Student: How does a small helical binder grip a site that mixes a polar pocket, lined with arginine and histidine, with exposed backbone and a few greasy side chains? The target is a Chitinophagaceae protein of the histidine phosphatase superfamily, branch 1.

Target sequence: MVRTVLALAVLFASCKTTSFYVVRHAEKEAAPANDMMTTDVPLSAAGQERAVALRDQLKDKGIGTIYSTPTNRTTGTVRPLSAATGVAIQLYNPQDPIFIKNLVRHKGAPVLVVGHSNTVDDMVNTLTGKSLLQDLPDNQYGDLFLVKVRGKKTELVKERYGR

Starting binder, an 80-residue minibinder: GRYEEALEAIERIIEEEEAEDGRSPEAYVRIMNKVLAMIPFTEDTREEILKEGRASDDPRVRRAVEIYQEAEHFFYSGLD

Co-folded model of the target and the binder:
């Protein structure tokens, strides 16, 4: 009598890679000349083109979650992808250590996180557990940091997108 | 309105933090941390909640939304 011996194969499916895409917001407009209080300015024309390029880069990657800080420049950067995929933009606080800890433990569909030049380096370094990045230069846009996590192993892939 | 519980929570957080520190930078940070921990905003729900709060008949709720938006602006203004 031959018995079915399929039970053990299911246990190995849990060793999947989780992908985290981390970007800084795209180019913003200049603040109005007489507004000494910071205005939450929208993306510039160049920034809007970059947001569309991000959509085109990521639309087929199976993004299941989009995190953004609540500024126009960050939500605007991911809005084209959100519209194309139907994935809502969830808001986060980059200073909340609980958010970052829970992000590191995330399993499942790939995650996109948009942040700022002085927060995305810390996020990548925390996701990898390594000191790989420093603050991005103020005028540097178009970096796409892909962090792949499988068990305790991590890998950073640095890509460029848009012009 | 649809978001009455969320707006009541925002109003109470702001009253508590103002009583402690007024409108200090430290109070703004605490306001942002408490609100985002209690209310999981999406971009769409944030817009809907703030719009409902600005239109509230309760002046305490209208004021609370104004102060939340000040805290939000302060909290993220230093990020680049």
């Amino acid at each position: 009598m031959v018995r079915t011996v399929l039970a053990l194969a299911v246990l190995f499916a849990s060793c999947k890679t989780t992908s985290f895409y981390v970007v800084r917001h795209a180019e913003k407009e200049a603040a109005p000349a007489n507004d000494m209080m910071t205005t939450d300015v929208p993306l510039s024309a160049a920034g809007q083109e970059r947001a569309v390029a991000l959509r085109d880069q990521l639309k087929d990657k199976g993004i299941g979650t989009i995190y953004s800080t609540p500024t126009n420049r960050t939500t605007g950067t991911v809005r084209p992808l959100s519209a194309a995929t139907g994935v809502a933009i969830q808001l986060y606080n980059p200073q909340d250590p609980i958010f970052i800890k829970n992000l590191v433990r995330h399993k499942g569909a790939p995650v996109l996180v948009v942040g700022h030049s002085n927060t995305v380096d810390d996020m990548v370094n925390t996701l990898t557990g390594k000191s790989l990045l420093q603050d991005l230069p103020d005028n540097q846009y178009g970096d796409l940091f892909l962090v792949k996590v499988r068990g305790k192993k991590t890998e950073l892939v640095k890509e460029r997108y848009g012009r | 309105g649809r978001y009455e519980e969320a707006l009541e929570a925002i109003e109470r957080i702001i009253e508590e933090e103002e009583a402690e520190d007024g409108r200090s930078p430290e109070a703004y940070v605490r306001i942002m941390n408490k609100v985002l921990a209690m209310i999981p905003f999406t971009e769409d729900t944030r817009e809907e909640i703030l719009k409902e709060g600005r239109a509230s008949d309760d002046p305490r709720v209208r004021r609370a939304v104004e102060i939340y938006q000040e805290a939000e602006h302060f909290f993220y203004s230093g990020l680049d």

Tutor: It has to balance packing, charge and hydrogen bonding. Every structure and binding outcome here is computed, not measured. Each mutant is compared with the baseline, the best design so far.

Student: Binder Glu43, in helix 3, hydrogen-bonds to target Thr75 and Ile89 and salt-bridges Arg79. The terminal Asp80 salt-bridges target Arg24, near Asp138. Is Glu43Asp with Asp80Gly predicted to reduce binding?

Tutor: No, predicted binding holds, and the baseline stays. Asp43 keeps its salt bridge but loses the Thr75 hydrogen bond. Gly80 gives up Arg24, while its backbone still holds target His25 and Asn118. Losing an attraction may be offset by escaping Asp138's repulsion.

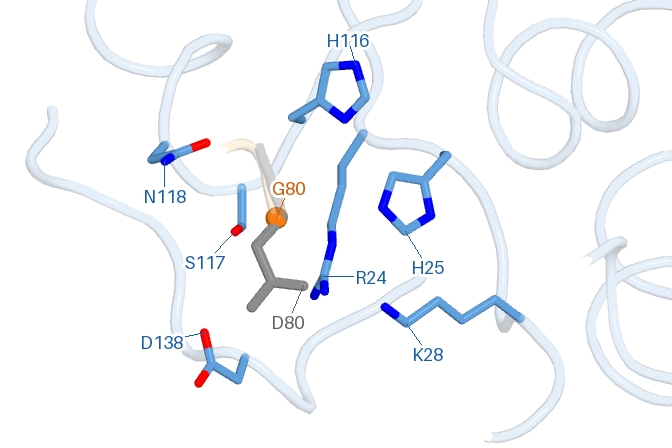
Asp80Gly near target Arg24, His25, Asn118 and Asp138, with the old side chain gray, the new orange and target residues blue. Dashes in these pictures mark polar contacts in a single prediction; a bond that most other predictions lack is treated as absent in the text.

Student: In helix 4, binder Glu72 rests against target Pro70, and Ser77 grazes Thr38. Is Glu72Arg with Ser77Ala tolerated in the model?

Tutor: No, predicted affinity is lost, and the binder has no reliable placement. The charge reversal might be responsible, but the two substitutions can't be separated.

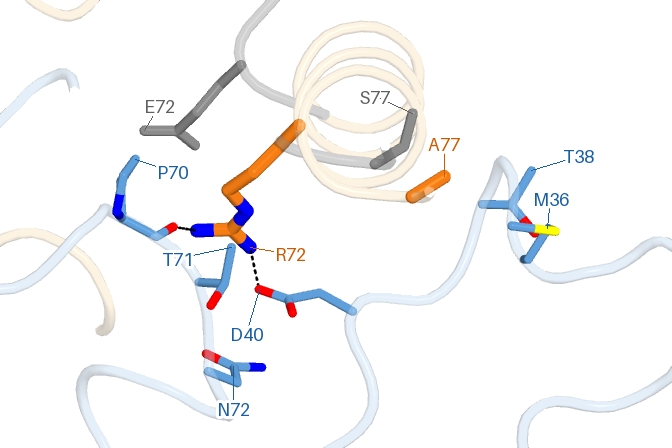
Glu72Arg and Ser77Ala near target Thr38, Asp40 and Pro70.

Student: What is the expected outcome of Glu72Tyr alone, at that same Pro70 contact?

Tutor: Probably diminished binding, again with an uncertain placement. Arginine and tyrosine are both larger and neither is acidic, so size or charge could matter.

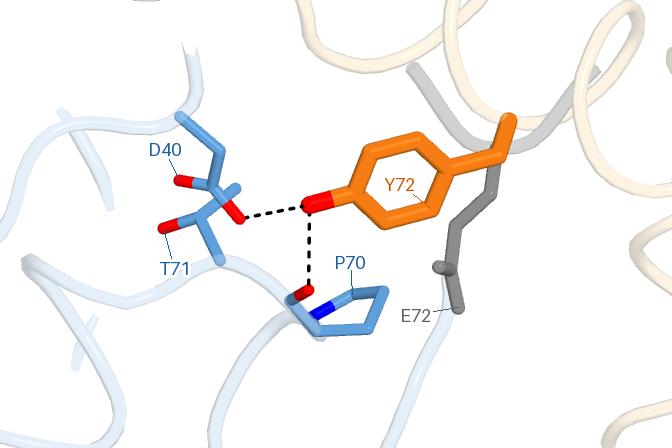
Glu72Tyr near target Asp40, Pro70 and Thr71.

Student: Binder His73, in helix 4, hydrogen-bonds to target Thr38's backbone. Does His73Phe, with Glu43Lys at the Arg79 salt bridge, weaken or strengthen the modelled association?

Tutor: It weakens it, leaving no trustworthy binding mode. Lysine would face a positive arginine, and phenylalanine's ring cannot make that hydrogen bond. Either could hurt.

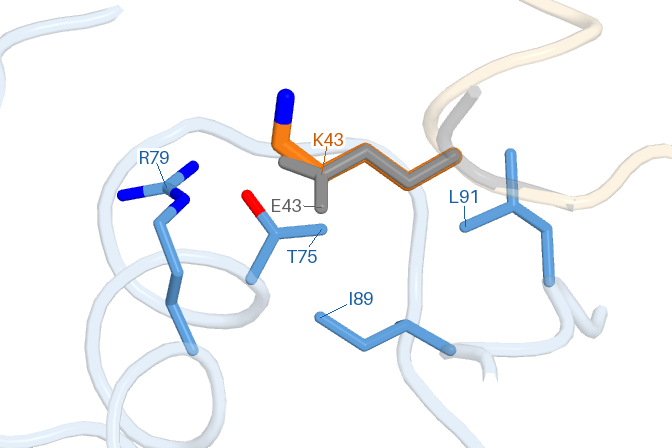
Glu43Lys near target Thr75, Arg79, Ile89 and Leu91.

Student: Binder Val29, in helix 2, only brushes target Gln95. Does Val29His tend to improve or spoil predicted binding?

Tutor: It seems to do neither, so the baseline stands. His29 hydrogen-bonds to Gln95, but the binder's backbone bonds to target Ile89 and Leu91 disappear, perhaps cancelling the gain.

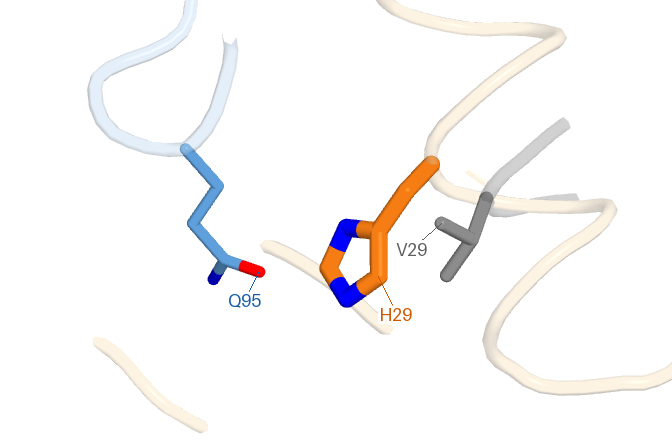
Val29His beside target Gln95.

Student: Binder Leu79, in the tail, lies against target His116 and Thr119. Is Leu79Tyr, with Glu43Ile at the Arg79 salt bridge, expected to reduce binding?

Tutor: No, it greatly increases predicted binding, and this becomes the baseline. Ile43 gives up the salt bridge but packs against target Thr75, Ile89 and now Leu91. Tyr79 keeps leucine's contacts, reaches target Pro94 and hydrogen-bonds to Gln95. Both plausibly bury more surface, though neither can be credited alone.

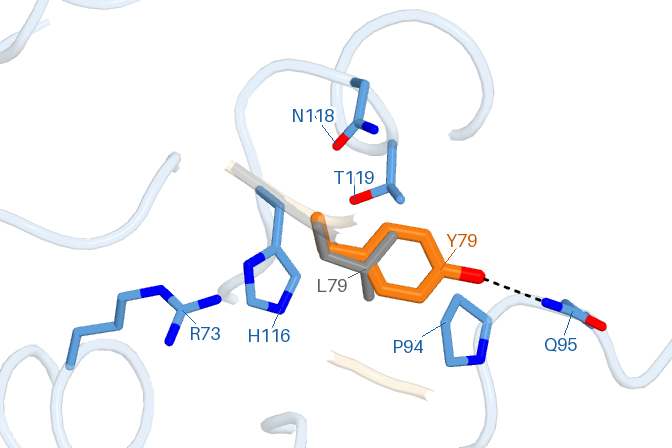
Leu79Tyr among target Pro94, Gln95, His116 and Thr119.

Student: Binder Arg46, in helix 3, touches target Pro70 and Leu91. Tyr76, in helix 4, covers target Thr69, Pro70, Thr71 and Pro94 and hydrogen-bonds to Tyr92's backbone. Is Arg46Trp with Tyr76Val predicted to be tolerated?

Tutor: No, computed affinity falls sharply, and the binder shifts. Trp46 finds no lasting contact, and Val76 meets target Thr38 and Asp40 instead. Valine is probably too short to fill tyrosine's place, though tryptophan may share the blame.

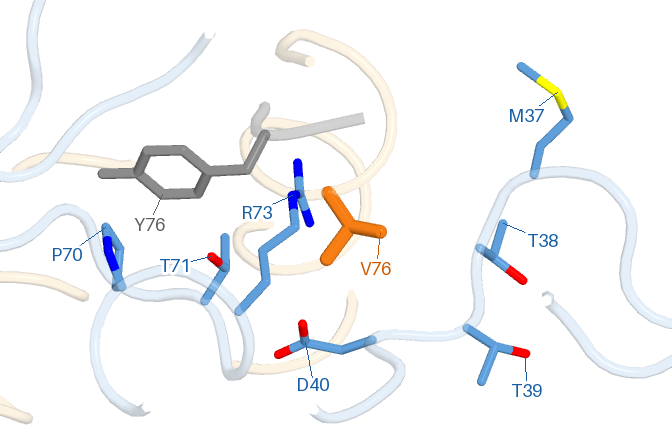
Tyr76Val near target Thr38, Asp40, Pro70 and Thr71.

Student: What outcome is expected from Val29Leu, at the binder's glancing contact with Gln95?

Tutor: Probably diminished binding. Leu29 merely skims target Asn93 and Gln95, so the contacts don't explain the decline.

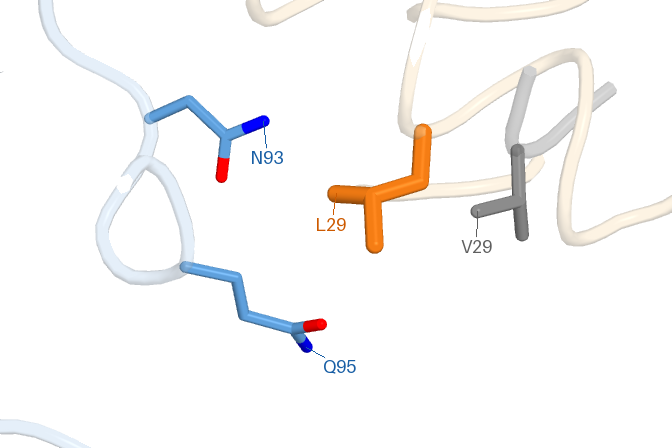
Val29Leu near target Asn93 and Gln95.

Student: Binder Phe41, in a loop, lies on target Leu91 and pairs with its backbone. Does Phe41Tyr, with Tyr76Met at the Pro70 patch, weaken or strengthen the predicted association?

Tutor: It weakens it. Tyr41 keeps phenylalanine's contacts. Met76 retains the packing and adds target His116, but loses the hydrogen bond to Tyr92. Valine also lacked that bond, suggesting that Tyr76's hydroxyl matters, although both mutants carry another substitution.

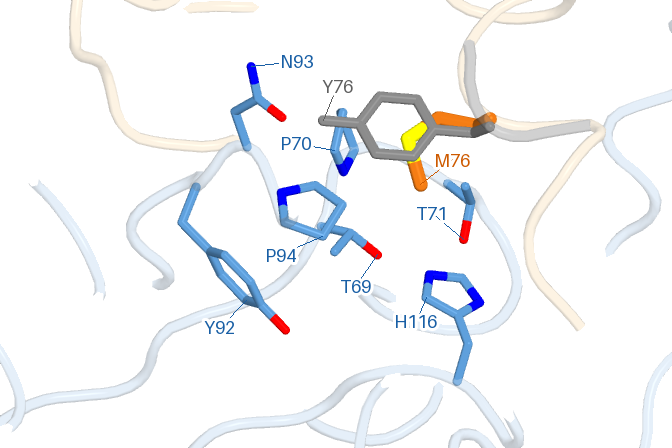
Tyr76Met among target Thr69, Pro70, Tyr92, Pro94 and His116.

Student: Binder Leu36, in helix 2, contacts target Asn93. Does Leu36Met tend to improve or spoil modelled binding?

Tutor: It tends to improve it, giving a new baseline. Met36 spans target Leu91, Tyr92 and Asn93. Its longer, unbranched chain probably settles more easily along this stretch.

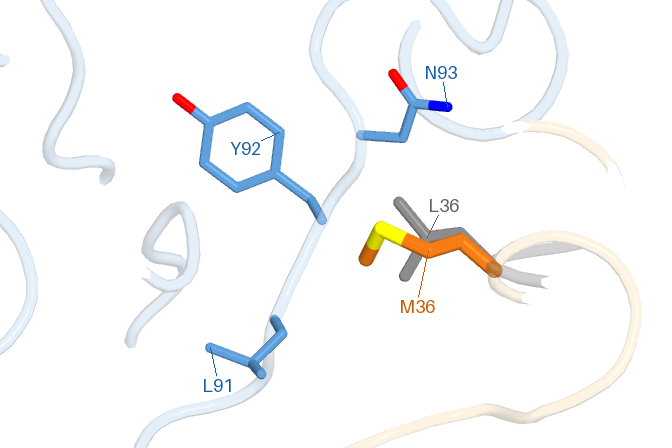
Leu36Met beside target Leu91, Tyr92 and Asn93.

Student: Binder Phe75, in helix 4, lies against target Asn93 and Gln95. Is Phe75Ala, with Phe41Arg at the Leu91 contact, predicted to reduce binding?

Tutor: Yes, the predicted loss is large. Arg41 keeps the backbone bond but no longer packs against Leu91, and Ala75 has no stable contact. Removing both rings likely leaves too little buried surface.

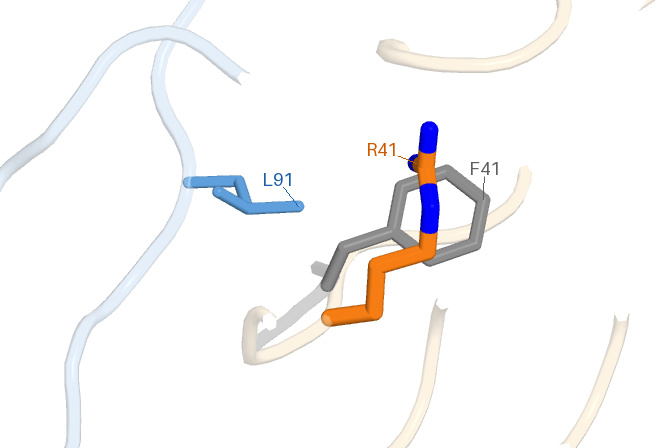
Phe41Arg beside target Leu91.

Student: At those same contacts, is Phe41Trp with Phe75Leu tolerated in the model?

Tutor: No, predicted affinity drops. Trp41 preserves the Leu91 contacts, while Leu75 touches Gln95 but misses Asn93. Leucine may cover too little, or tryptophan may fit less well.

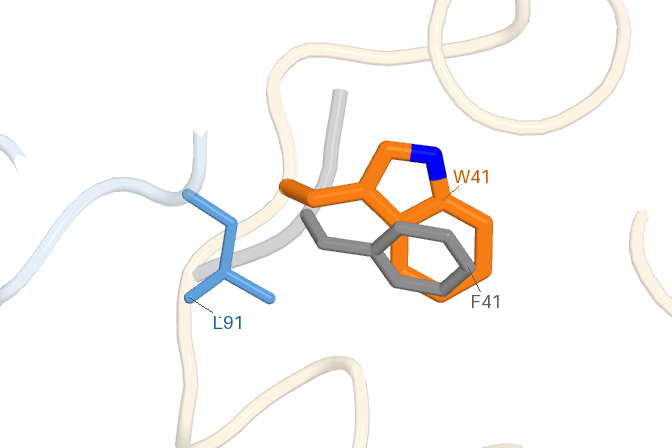
Phe41Trp beside target Leu91.

Student: Binder Glu47, in helix 3, has no consistent target contact. Asp80 salt-bridges target Arg24 near Asp138, and its backbone now bonds to Ser117 and Asn118. What is expected of Glu47Asp with Asp80Gln?

Tutor: Probably improved binding, and both enter the baseline. Asp47 still touches nothing steadily. Gln80's backbone bonds to target Arg24, His25 and Asn118, and binder His73 gains a bond to target Met37's backbone. Less repulsion from Asp138 may help, but the earlier glycine mutant removed that charge without a gain, so the cause is uncertain.

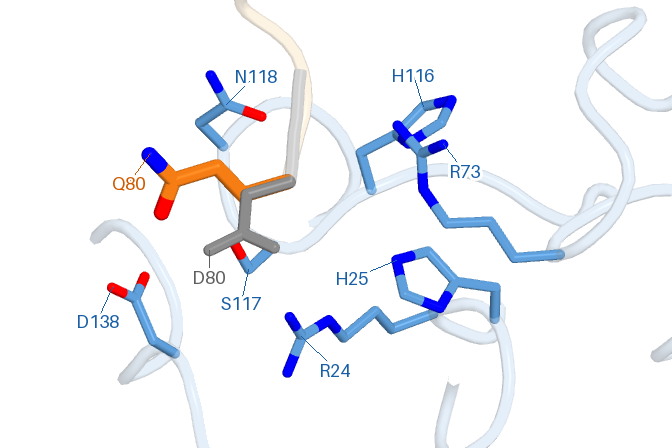
Asp80Gln near target Arg24, His25, Ser117, Asn118 and Asp138.

Student: Binder Ile43 packs against target Thr75, Ile89 and Leu91. Does Ile43Gln, with Phe75Leu at the Asn93 and Gln95 contact, weaken or strengthen the computed association?

Tutor: It weakens it greatly. Gln43 loses Leu91, Leu75 keeps both neighbors, and binder His73 lets go of target Met37 and Thr39. The earlier mutant containing Phe75Leu suffered less, which hints that position 43 prefers a nonpolar side chain without proving it.

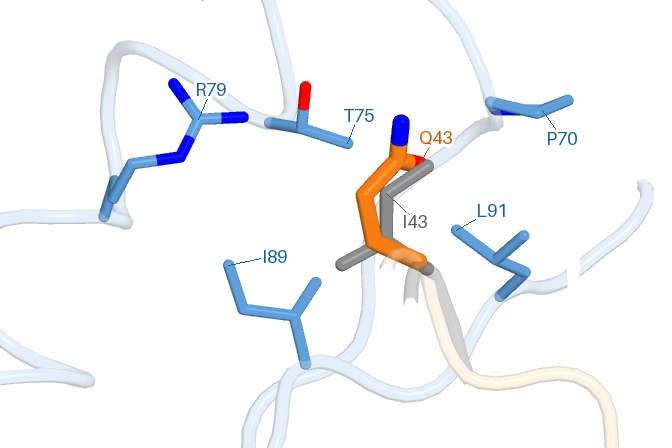
Ile43Gln near target Thr75, Ile89 and Leu91.

Student: Binder His73 bonds to the backbone of target Met37 and Thr38, and Gln80 holds Arg24, His25 and Asn118. Does His73Asn with Gln80Asn tend to improve or spoil predicted binding?

Tutor: It seems to do neither, so the baseline stays. Asn73 only grazes target Thr38 and Asp40, while Asn80's backbone bonds to Ser117 and Asn118. Histidine's bonds may be dispensable, or the rearranged tail may compensate.

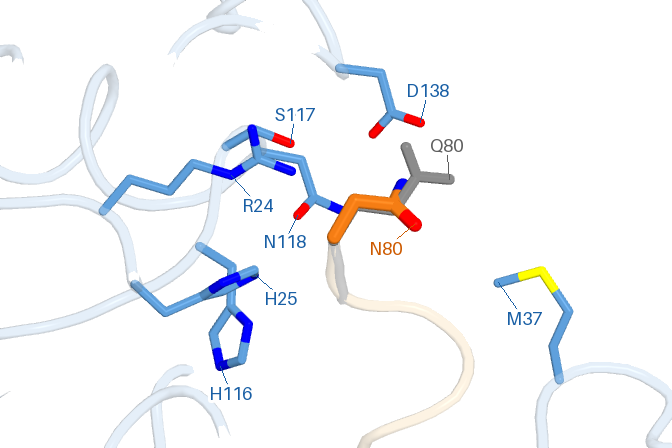
Gln80Asn near target Arg24, His25, Ser117 and Asn118.

Student: Which design comes out best overall?

Tutor: The one carrying Leu36Met, Glu43Ile, Glu47Asp, Leu79Tyr and Asp80Gln. Its interface is confidently modelled, and it is predicted to bind far better than the start.

Final binder: GRYEEALEAIERIIEEEEAEDGRSPEAYVRIMNKVMAMIPFTIDTRDEILKEGRASDDPRVRRAVEIYQEAEHFFYSGYQ

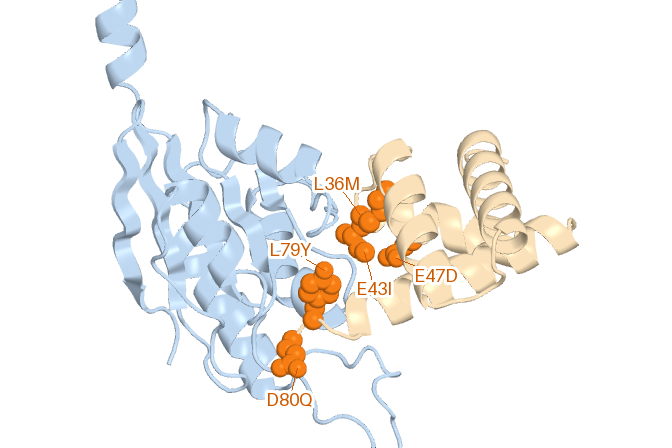
The final complex, with the target pale blue, the binder pale orange and the side chains that differ from the start as orange spheres.

Student: So what does this target want from a binder?

Tutor: The predictions favor nonpolar cover around target Ile89 and Leu91, from binder Met36, Phe41 and Ile43, with backbone pairing at 41 and 43. They favor Phe75 against target Asn93 and Gln95, and tyrosines that both pack and hydrogen-bond: binder Tyr76 between target Pro70 and Tyr92, and Tyr79 between His116 and Gln95. The tail holds the polar pocket through its backbone, with a neutral amide side chain suiting position 80.

They disfavor arginine or tyrosine in place of binder Glu72, leucine at 29, lysine or glutamine at 43, and replacing the rings at 41, 75 and 76. Most of these preferences come from paired substitutions, so only Met36's benefit and the costs of Tyr72 and Leu29 are predicted in isolation.